# Designing a minibinder for an Acinetobacter HEPN AbiU2-like domain-containing protein

Target sequence: MLKTYSFNNQYDHIYYFNYLITEVLNFKDQFNICLNDLNELDASLTTDSHVEVLRFEALSRRNDGLLRFLCNLLGDETKGALSFKRYRKRLKKDCPKYGITLPDLPTSISTQLNELNQLRNWSLHYPESLVISQKELLQHPIERINVILNVRYRFYDREYLTKMIEELNGLSEYFEDIFSQMITDYELLIGQKVHISKIPLRTKEYGLMQQVAMSWEIQNS

Starting binder sequence: MLSRKSKERIAFLVLSRFFRQNGDFSNYEFKLKGGEIISSKQLFDLMFERLLEEIIEEFEKKS

Predicted complex (target, then binder):
Amino acid sequence: MLKTYSFNNQYDHIYYFNYLITEVLNFKDQFNICLNDLNELDASLTTDSHVEVLRFEALSRRNDGLLRFLCNLLGDETKGALSFKRYRKRLKKDCPKYGITLPDLPTSISTQLNELNQLRNWSLHYPESLVISQKELLQHPIERINVILNVRYRFYDREYLTKMIEELNGLSEYFEDIFSQMITDYELLIGQKVHISKIPLRTKEYGLMQQVAMSWEIQNS
Amino acid sequence: MLSRKSKERIAFLVLSRFFRQNGDFSNYEFKLKGGEIISSKQLFDLMFERLLEEIIEEFEKKS
């Protein structure tokens, strides 16, 4: 089992939560870039077009990786995991020690976090139900040893891409809503407003101290 | 309690992961036990409905 983080004082919470917010922001921004790339692909197609297989596969693989990071950072409940779903419970428990009253999460945010946890759980493991489904539906599901491996082939048409983009847009809205809640909670924790900006590192500077200080250097983006 | 739409999203995204294949076999055909030949899209739709039903049942067990 990995070491777990210790919350001995308010600064331990500020450091931990700042780190979590920074990671979620980074992957959220990358997810939105990937989603924009998918929107551009969709906009470039006619109604009857098939998507370019290689481009679609590259975007899908990148999207899957980003989605996994975000589902973990927001919805993971595993002991020792860095996740908002887990951390928020601890933050609410500890805030009275610092004279802070942290309200219950809005029901919509709790529901979104639970959905992300479930999406993680269903996608982290390969469900045996997919094997069962193929076996029960197909005549001769193993006609050749390599045919079963090919059942995972894509259909790449406009309707599939559109449906994928619709589902990813829904998740992007979740990520934005949850991130906004994280910032609200963090502002209560630190007692001041947060303005997010990205400050480029100078080529001769080491970045470790800047990561710790980014939320303390609040300015308009 | 997750909505029906949320369960559909989970089923779609999970199944889409397992239907992501490398290659140029976009129109590969499959034969059902009844003898009907279907496309990859039709197979996806059948498996989606089965996975969605399983997800719904799993949440009903936990409620």

All structures and binding outcomes described here are computed predictions, not measurements.

## The two helices

Trial 1 makes the swap F44->L in the binder's second helix, where the phenylalanine rests against target F155 and Y160. Taken on its own, the swap is predicted to be about neutral for binding, so the starting design remains the incumbent, the best design so far. Leucine keeps the contact with target Y160 but not F155, and binder S16 loses its hydrogen bond to that tyrosine. A smaller hydrophobic side chain seems sufficient here.

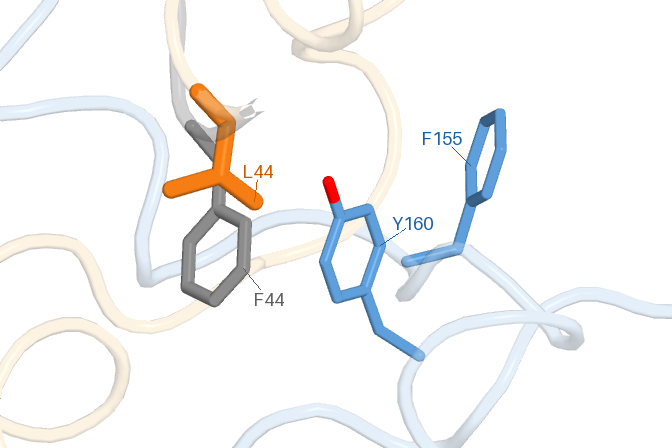
F44->L beside target F155 and Y160, with the old side chain in gray, the new one in orange and target residues in blue. Only one of the repeated predictions is pictured each time, with dashes for its possible hydrogen bonds; the text counts only contacts that most of the models share.

Trial 2 makes E54->R farther along that helix. The glutamate touches target W122 and hydrogen-bonds to target S129. Computed against the incumbent, the outcome is positive for binding, and the swap is carried forward. Arginine stays against W122 without the hydrogen bond. Elsewhere, binder K5 gains a salt bridge to target E166, while binder R20 loses one to target D64. These exchanges do not clearly explain the gain.

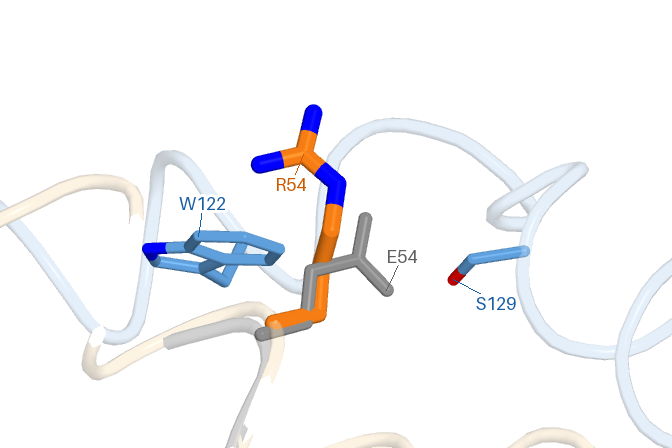
E54->R beside target W122 and S129.

Trial 3 combines V14->N, R17->Y and R20->L in the first helix. V14 lies against target W122 and S123, R17 forms a salt bridge with target D64 and hydrogen bonds with S123, and R20 grazes target Y156. Think of this set as a large downgrade to predicted binding; the incumbent stays. The binder can no longer be placed reliably on the target. Making a hydrophobic contact polar or removing positive charge near D64 could each be costly, but no single swap can be blamed.

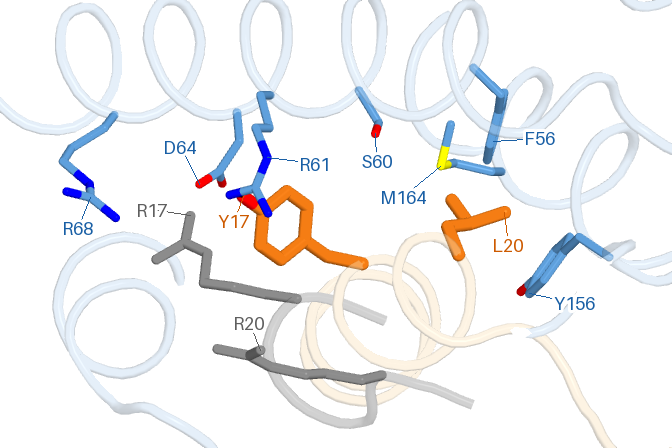
R17->Y and R20->L, with target residues including S60, D64, R68 and Y156.

Trial 4 makes S6->K near the start of the first helix, where serine hydrogen-bonds to target E115. By itself, the swap appears to disfavor binding in the model and is dropped. Lysine touches E115 but forms neither a hydrogen bond nor a salt bridge with it, and binder K5 loses its bridge to target E166. A short, well-placed hydroxyl probably suits this spot better than a long side chain, even one of complementary charge.

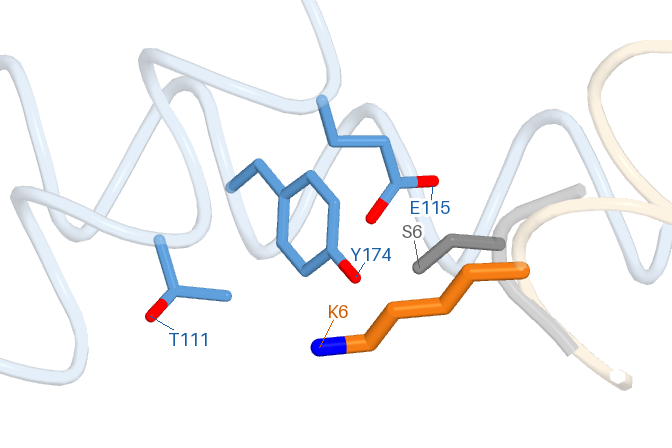
S6->K beside target T111, E115 and Y174.

Trial 5 spans both helices with I10->V, L43->M and F44->D. I10 nestles among target Q118, L119 and W122, while L43 meets target L138 and F44 meets target Y160. Against the incumbent, the computed outcome is strongly negative for binding, and the set is discarded. No dependable bound arrangement emerges. Aspartate is a plausible culprit, since it puts a charge where phenylalanine and leucine both serve, but the trial does not isolate it.

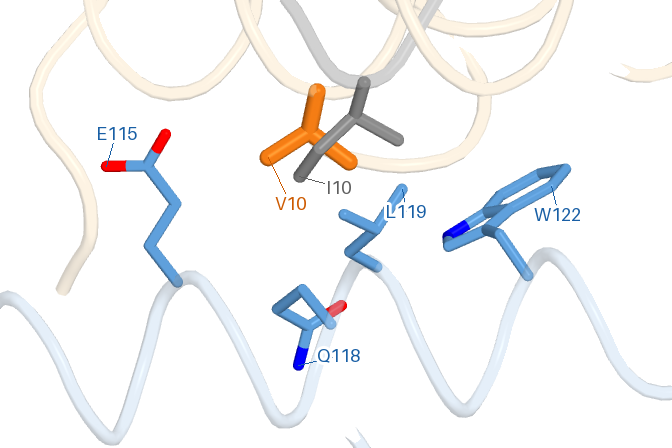
I10->V beside target E115, Q118, L119 and W122.

## The helical face and the first strand

Trial 6 makes F18->Y and Q21->D in the first helix and K31->R in the first strand. F18 contacts target S123, H125, Y126, P127 and L130. Q21 has no stable partner, and K31 pairs its backbone with that of target Q139. Think of the combination as an upgrade to predicted binding; all three swaps enter the incumbent.

Binder Y18 stays against target Y126 and L130 and adds a hydrogen bond to target Q134. D21 hydrogen-bonds to target Y126, and R31 keeps the backbone pairing while reaching target I145. The new polar contacts may account for the gain, though the credit belongs to the group.

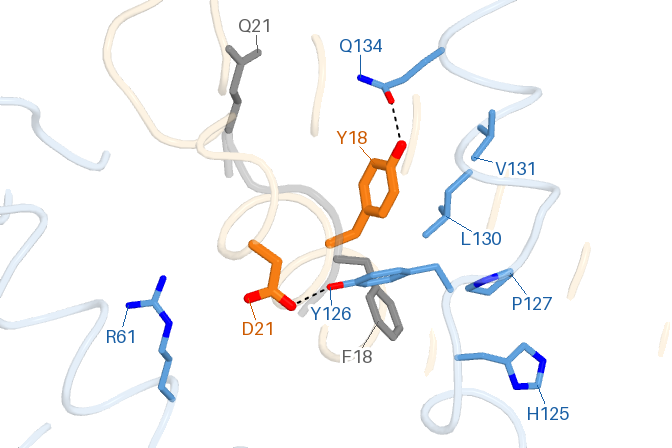
F18->Y and Q21->D, with target residues including Y126, P127, L130 and Q134.

Trial 7 makes F12->V in the first helix, where the ring lies across target Y160, K163, M164 and E167. Taken alone, the swap is predicted to disfavor binding, so F12 stays. Of those four target residues, valine reaches only K163 and E167. It is probably too short to cover the hydrophobic surface of Y160 and M164, and its branched shape is also less suited to a helix.

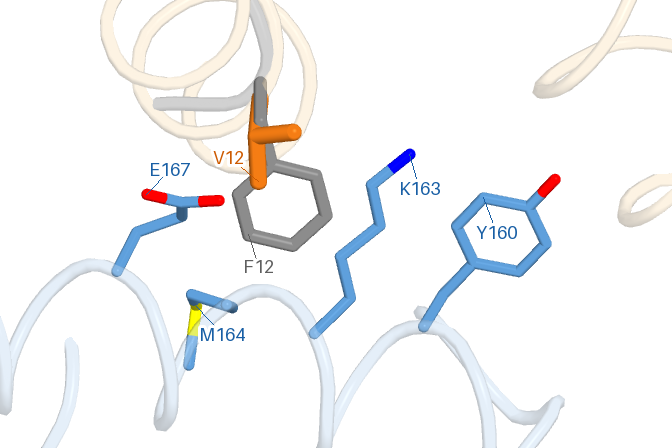
F12->V beside target Y160, K163, M164 and E167.

Trial 8 makes M47->N in the second helix, where methionine fits against target L130, S133 and Q134. The computed comparison with the incumbent is negative for binding, and M47 is retained. Asparagine hydrogen-bonds to target S133, but the binder shifts and its K5 loses both salt bridges. One hydrogen bond apparently cannot replace the packing of a longer, nonpolar side chain.

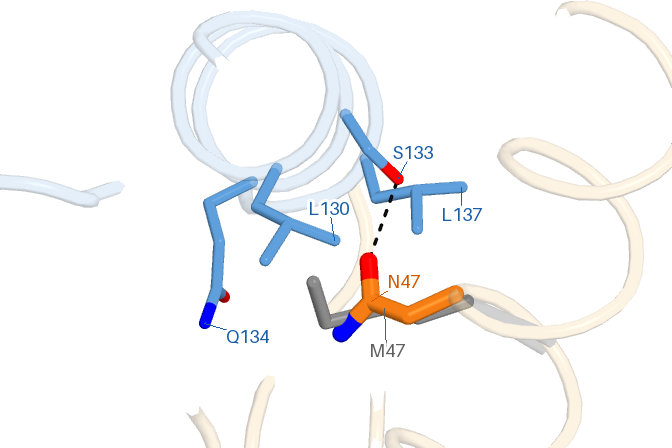
M47->N beside target L130, S133, Q134 and L137.

## The loops and helix ends

Trial 9 makes L2->D in the binder's N-terminal loop, where leucine leans on target E115 and Q118. Think of this as a large downgrade to expected binding; it is not kept. Aspartate finds no lasting contact, binder K5 loses its salt bridges, and binder Y18 loses its hydrogen bond to target Q134. Lost packing and repulsion from target E115 are likely causes.

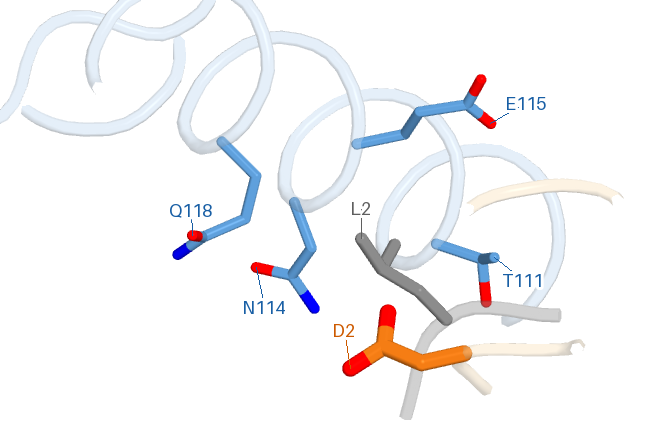
L2->D beside target T111, N114, E115 and Q118.

Trial 10 combines R17->K, N22->Q, D24->F and R54->E, which reverses the swap from trial 2. R17 touches target D64, S123 and Y126 and hydrogen-bonds to the target backbone. N22 has no steady partner, D24 in the loop after the first helix forms a salt bridge with target R144, and R54 only brushes target W122 and S129. Taken together, the swaps appear to favor modelled binding, and all four are adopted.

K17 keeps only the contact with target D64, Q22 makes glancing contacts, and E54 recovers its hydrogen bond to target S129. F24 lies against target Q134 and R144, while neighboring binder F25 gains target V53 and R154. Better loop packing may drive the improvement, but the trial cannot show whether restoring glutamate helps in itself.

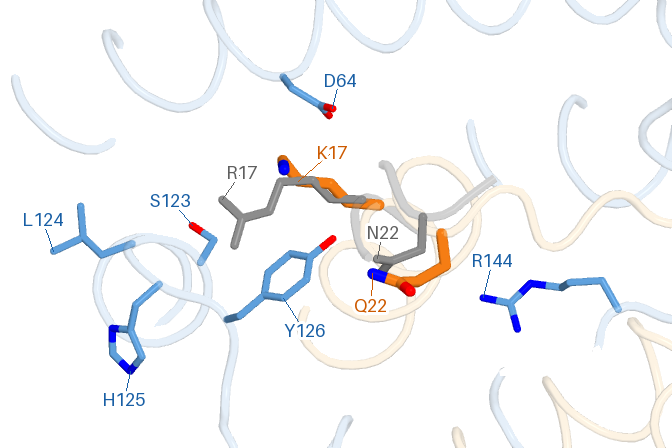
R17->K and N22->Q, with target residues including D64, S123, Y126 and R144.

Trial 11 makes Y28->D in the same loop, where tyrosine contacts target L149 and R154. Computed against the incumbent, the outcome is essentially flat for binding, and Y28 remains. Aspartate forms salt bridges with target R144 and R154. Charge pairing seems to repay roughly what is lost with the ring.

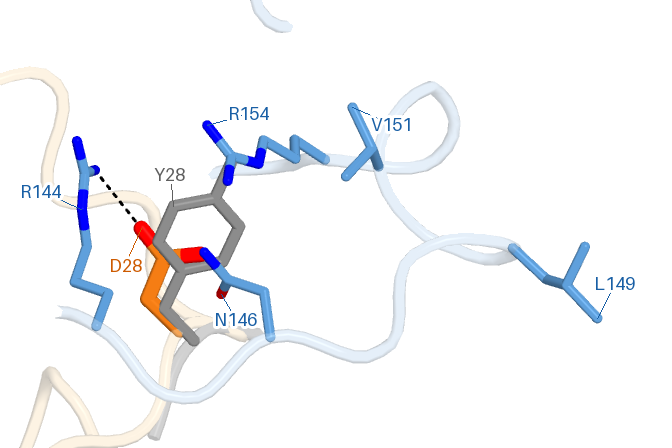
Y28->D, with target residues including R144, L149 and R154.

Trial 12 makes F59->D near the end of the second helix, where phenylalanine touches target Q118. Think of the swap as an upgrade to predicted binding; it is carried forward. Aspartate has no persistent target contact, but binder K62 now hydrogen-bonds to Q118. Binder R20 also reaches target F56, and the backbone of binder Q22 bonds to target R144. The benefit is probably indirect, perhaps because a polar residue suits this helix end and lets its neighbors settle.

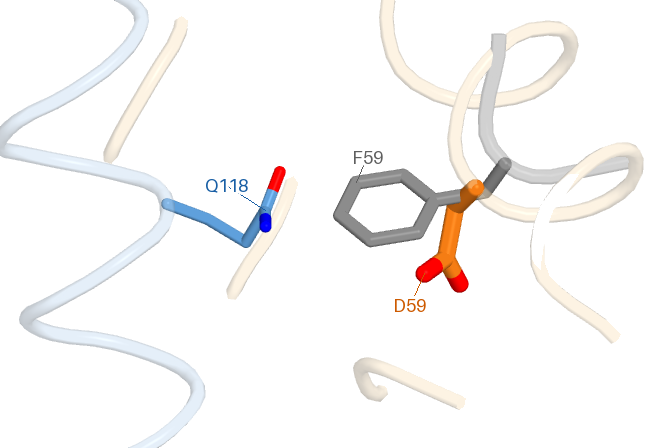
F59->D beside target Q118.

Trial 13 combines S26->P, Y28->D, I55->V and K62->N. S26 runs along target F155, Y156 and D157, hydrogen-bonding to the backbone of F155 and D157. Y28 now contacts target R144, N146 and V147, I55 touches target W122, and K62 bonds to target Q118. As a group, the swaps are predicted to disfavor binding and are set aside.

P26 retains only the contact with target Y156. D28 pairs with target R144, V55 still meets target W122, and N62 scarcely reaches target Q118. Proline has neither a backbone NH nor a hydroxyl, so the lost loop hydrogen bonds are a reasonable suspect.

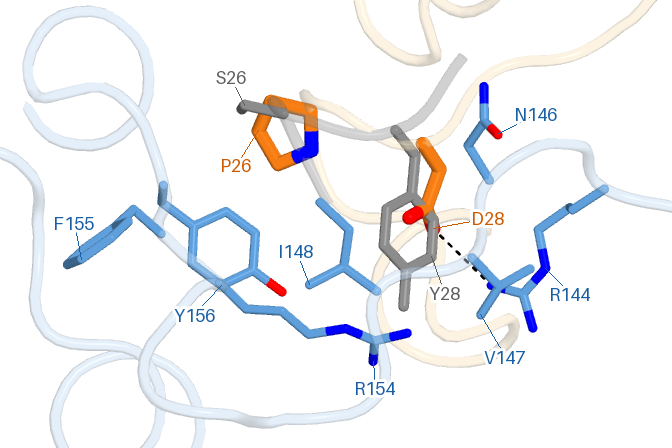
S26->P and Y28->D, with target residues including R144, V147, F155 and Y156.

Trial 14 repeats S26->P, Y28->D and I55->V, leaves K62 alone, and adds E29->L in the first strand, where the glutamate's backbone pairs with target I145. The computed outcome against the incumbent is negative for binding, and nothing is adopted. L29 preserves the pairing, while P26 again lacks serine's hydrogen bonds. The decline recurs without K62->N, although the bond from binder K62 to target Q118 disappears here too. Since Y28->D was about neutral earlier, suspicion falls mainly on proline, but I55->V is not cleared.

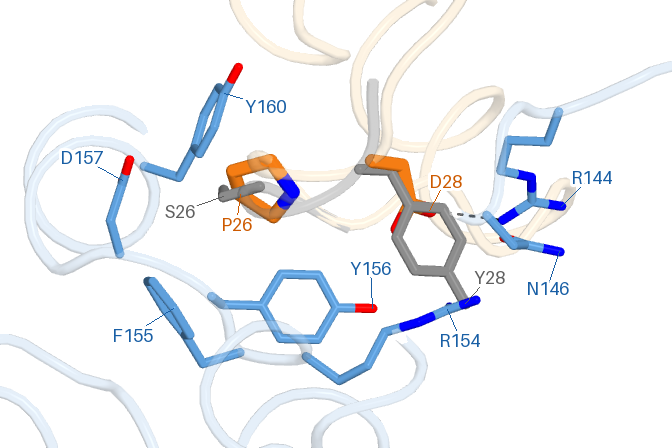
S26->P and Y28->D, with target residues including R144, R154, F155 and D157.

## The glutamates facing the first helix

Trial 15 makes R9->W. This binder arginine forms salt bridges with target E115 and E167, touches target L171 and hydrogen-bonds to target Y174. Think of the swap as a large downgrade to modelled binding; the incumbent stands. Tryptophan covers target E167, G170, L171 and Y174 and hydrogen-bonds to E167, but the salt bridges of both binder R9 and K5 vanish. Added bulk seems a poor substitute for positive charge between two glutamates.

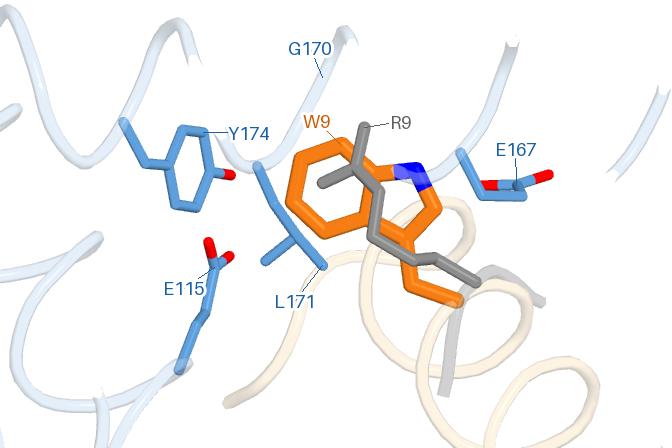
R9->W beside target E115, E167, G170, L171 and Y174.

## The whole interface

The best design is the incumbent from trial 12, which is predicted to bind far better than the start. It carries R17->K, F18->Y, Q21->D, N22->Q, D24->F, K31->R and F59->D, with position 54 back at glutamate.

Final binder sequence: MLSRKSKERIAFLVLSKYFRDQGFFSNYEFRLKGGEIISSKQLFDLMFERLLEEIIEEDEKKS

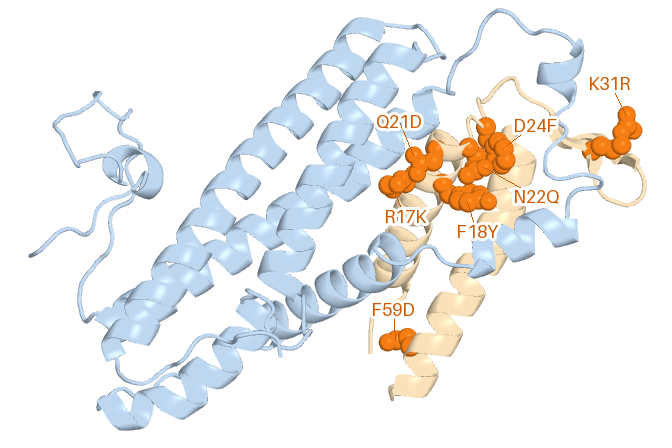
The final complex, with the target in pale blue, the binder in pale orange and side chains that differ from the start as orange spheres.

Along the binder's N-terminal loop and first helix, the predictions favor leucine at position 2, a small hydrogen-bonding residue at 6, arginine at 9 between target E115 and E167, and a large hydrophobic ring at 12. In the second helix, they favor a long nonpolar side chain at 47, accept phenylalanine or leucine at 44, and prefer aspartate to phenylalanine at 59. Binder I10, V14, L51 and I55 form a hydrophobic cluster around target W122, though none is tested alone.

Grouped swaps give more tentative support to tyrosine at binder position 18, reaching target Q134, an aromatic ring at 24 against target R144, and serine at 26 bonding to the target backbone. The predictions argue against an acidic residue at 2, lysine at 6, trading the charge at 9 for bulk, and shortening the side chains at 12 or 47. Less certainly, they discourage proline at 26, aspartate at 44, and making 14 polar while removing the positive charges at 17 and 20.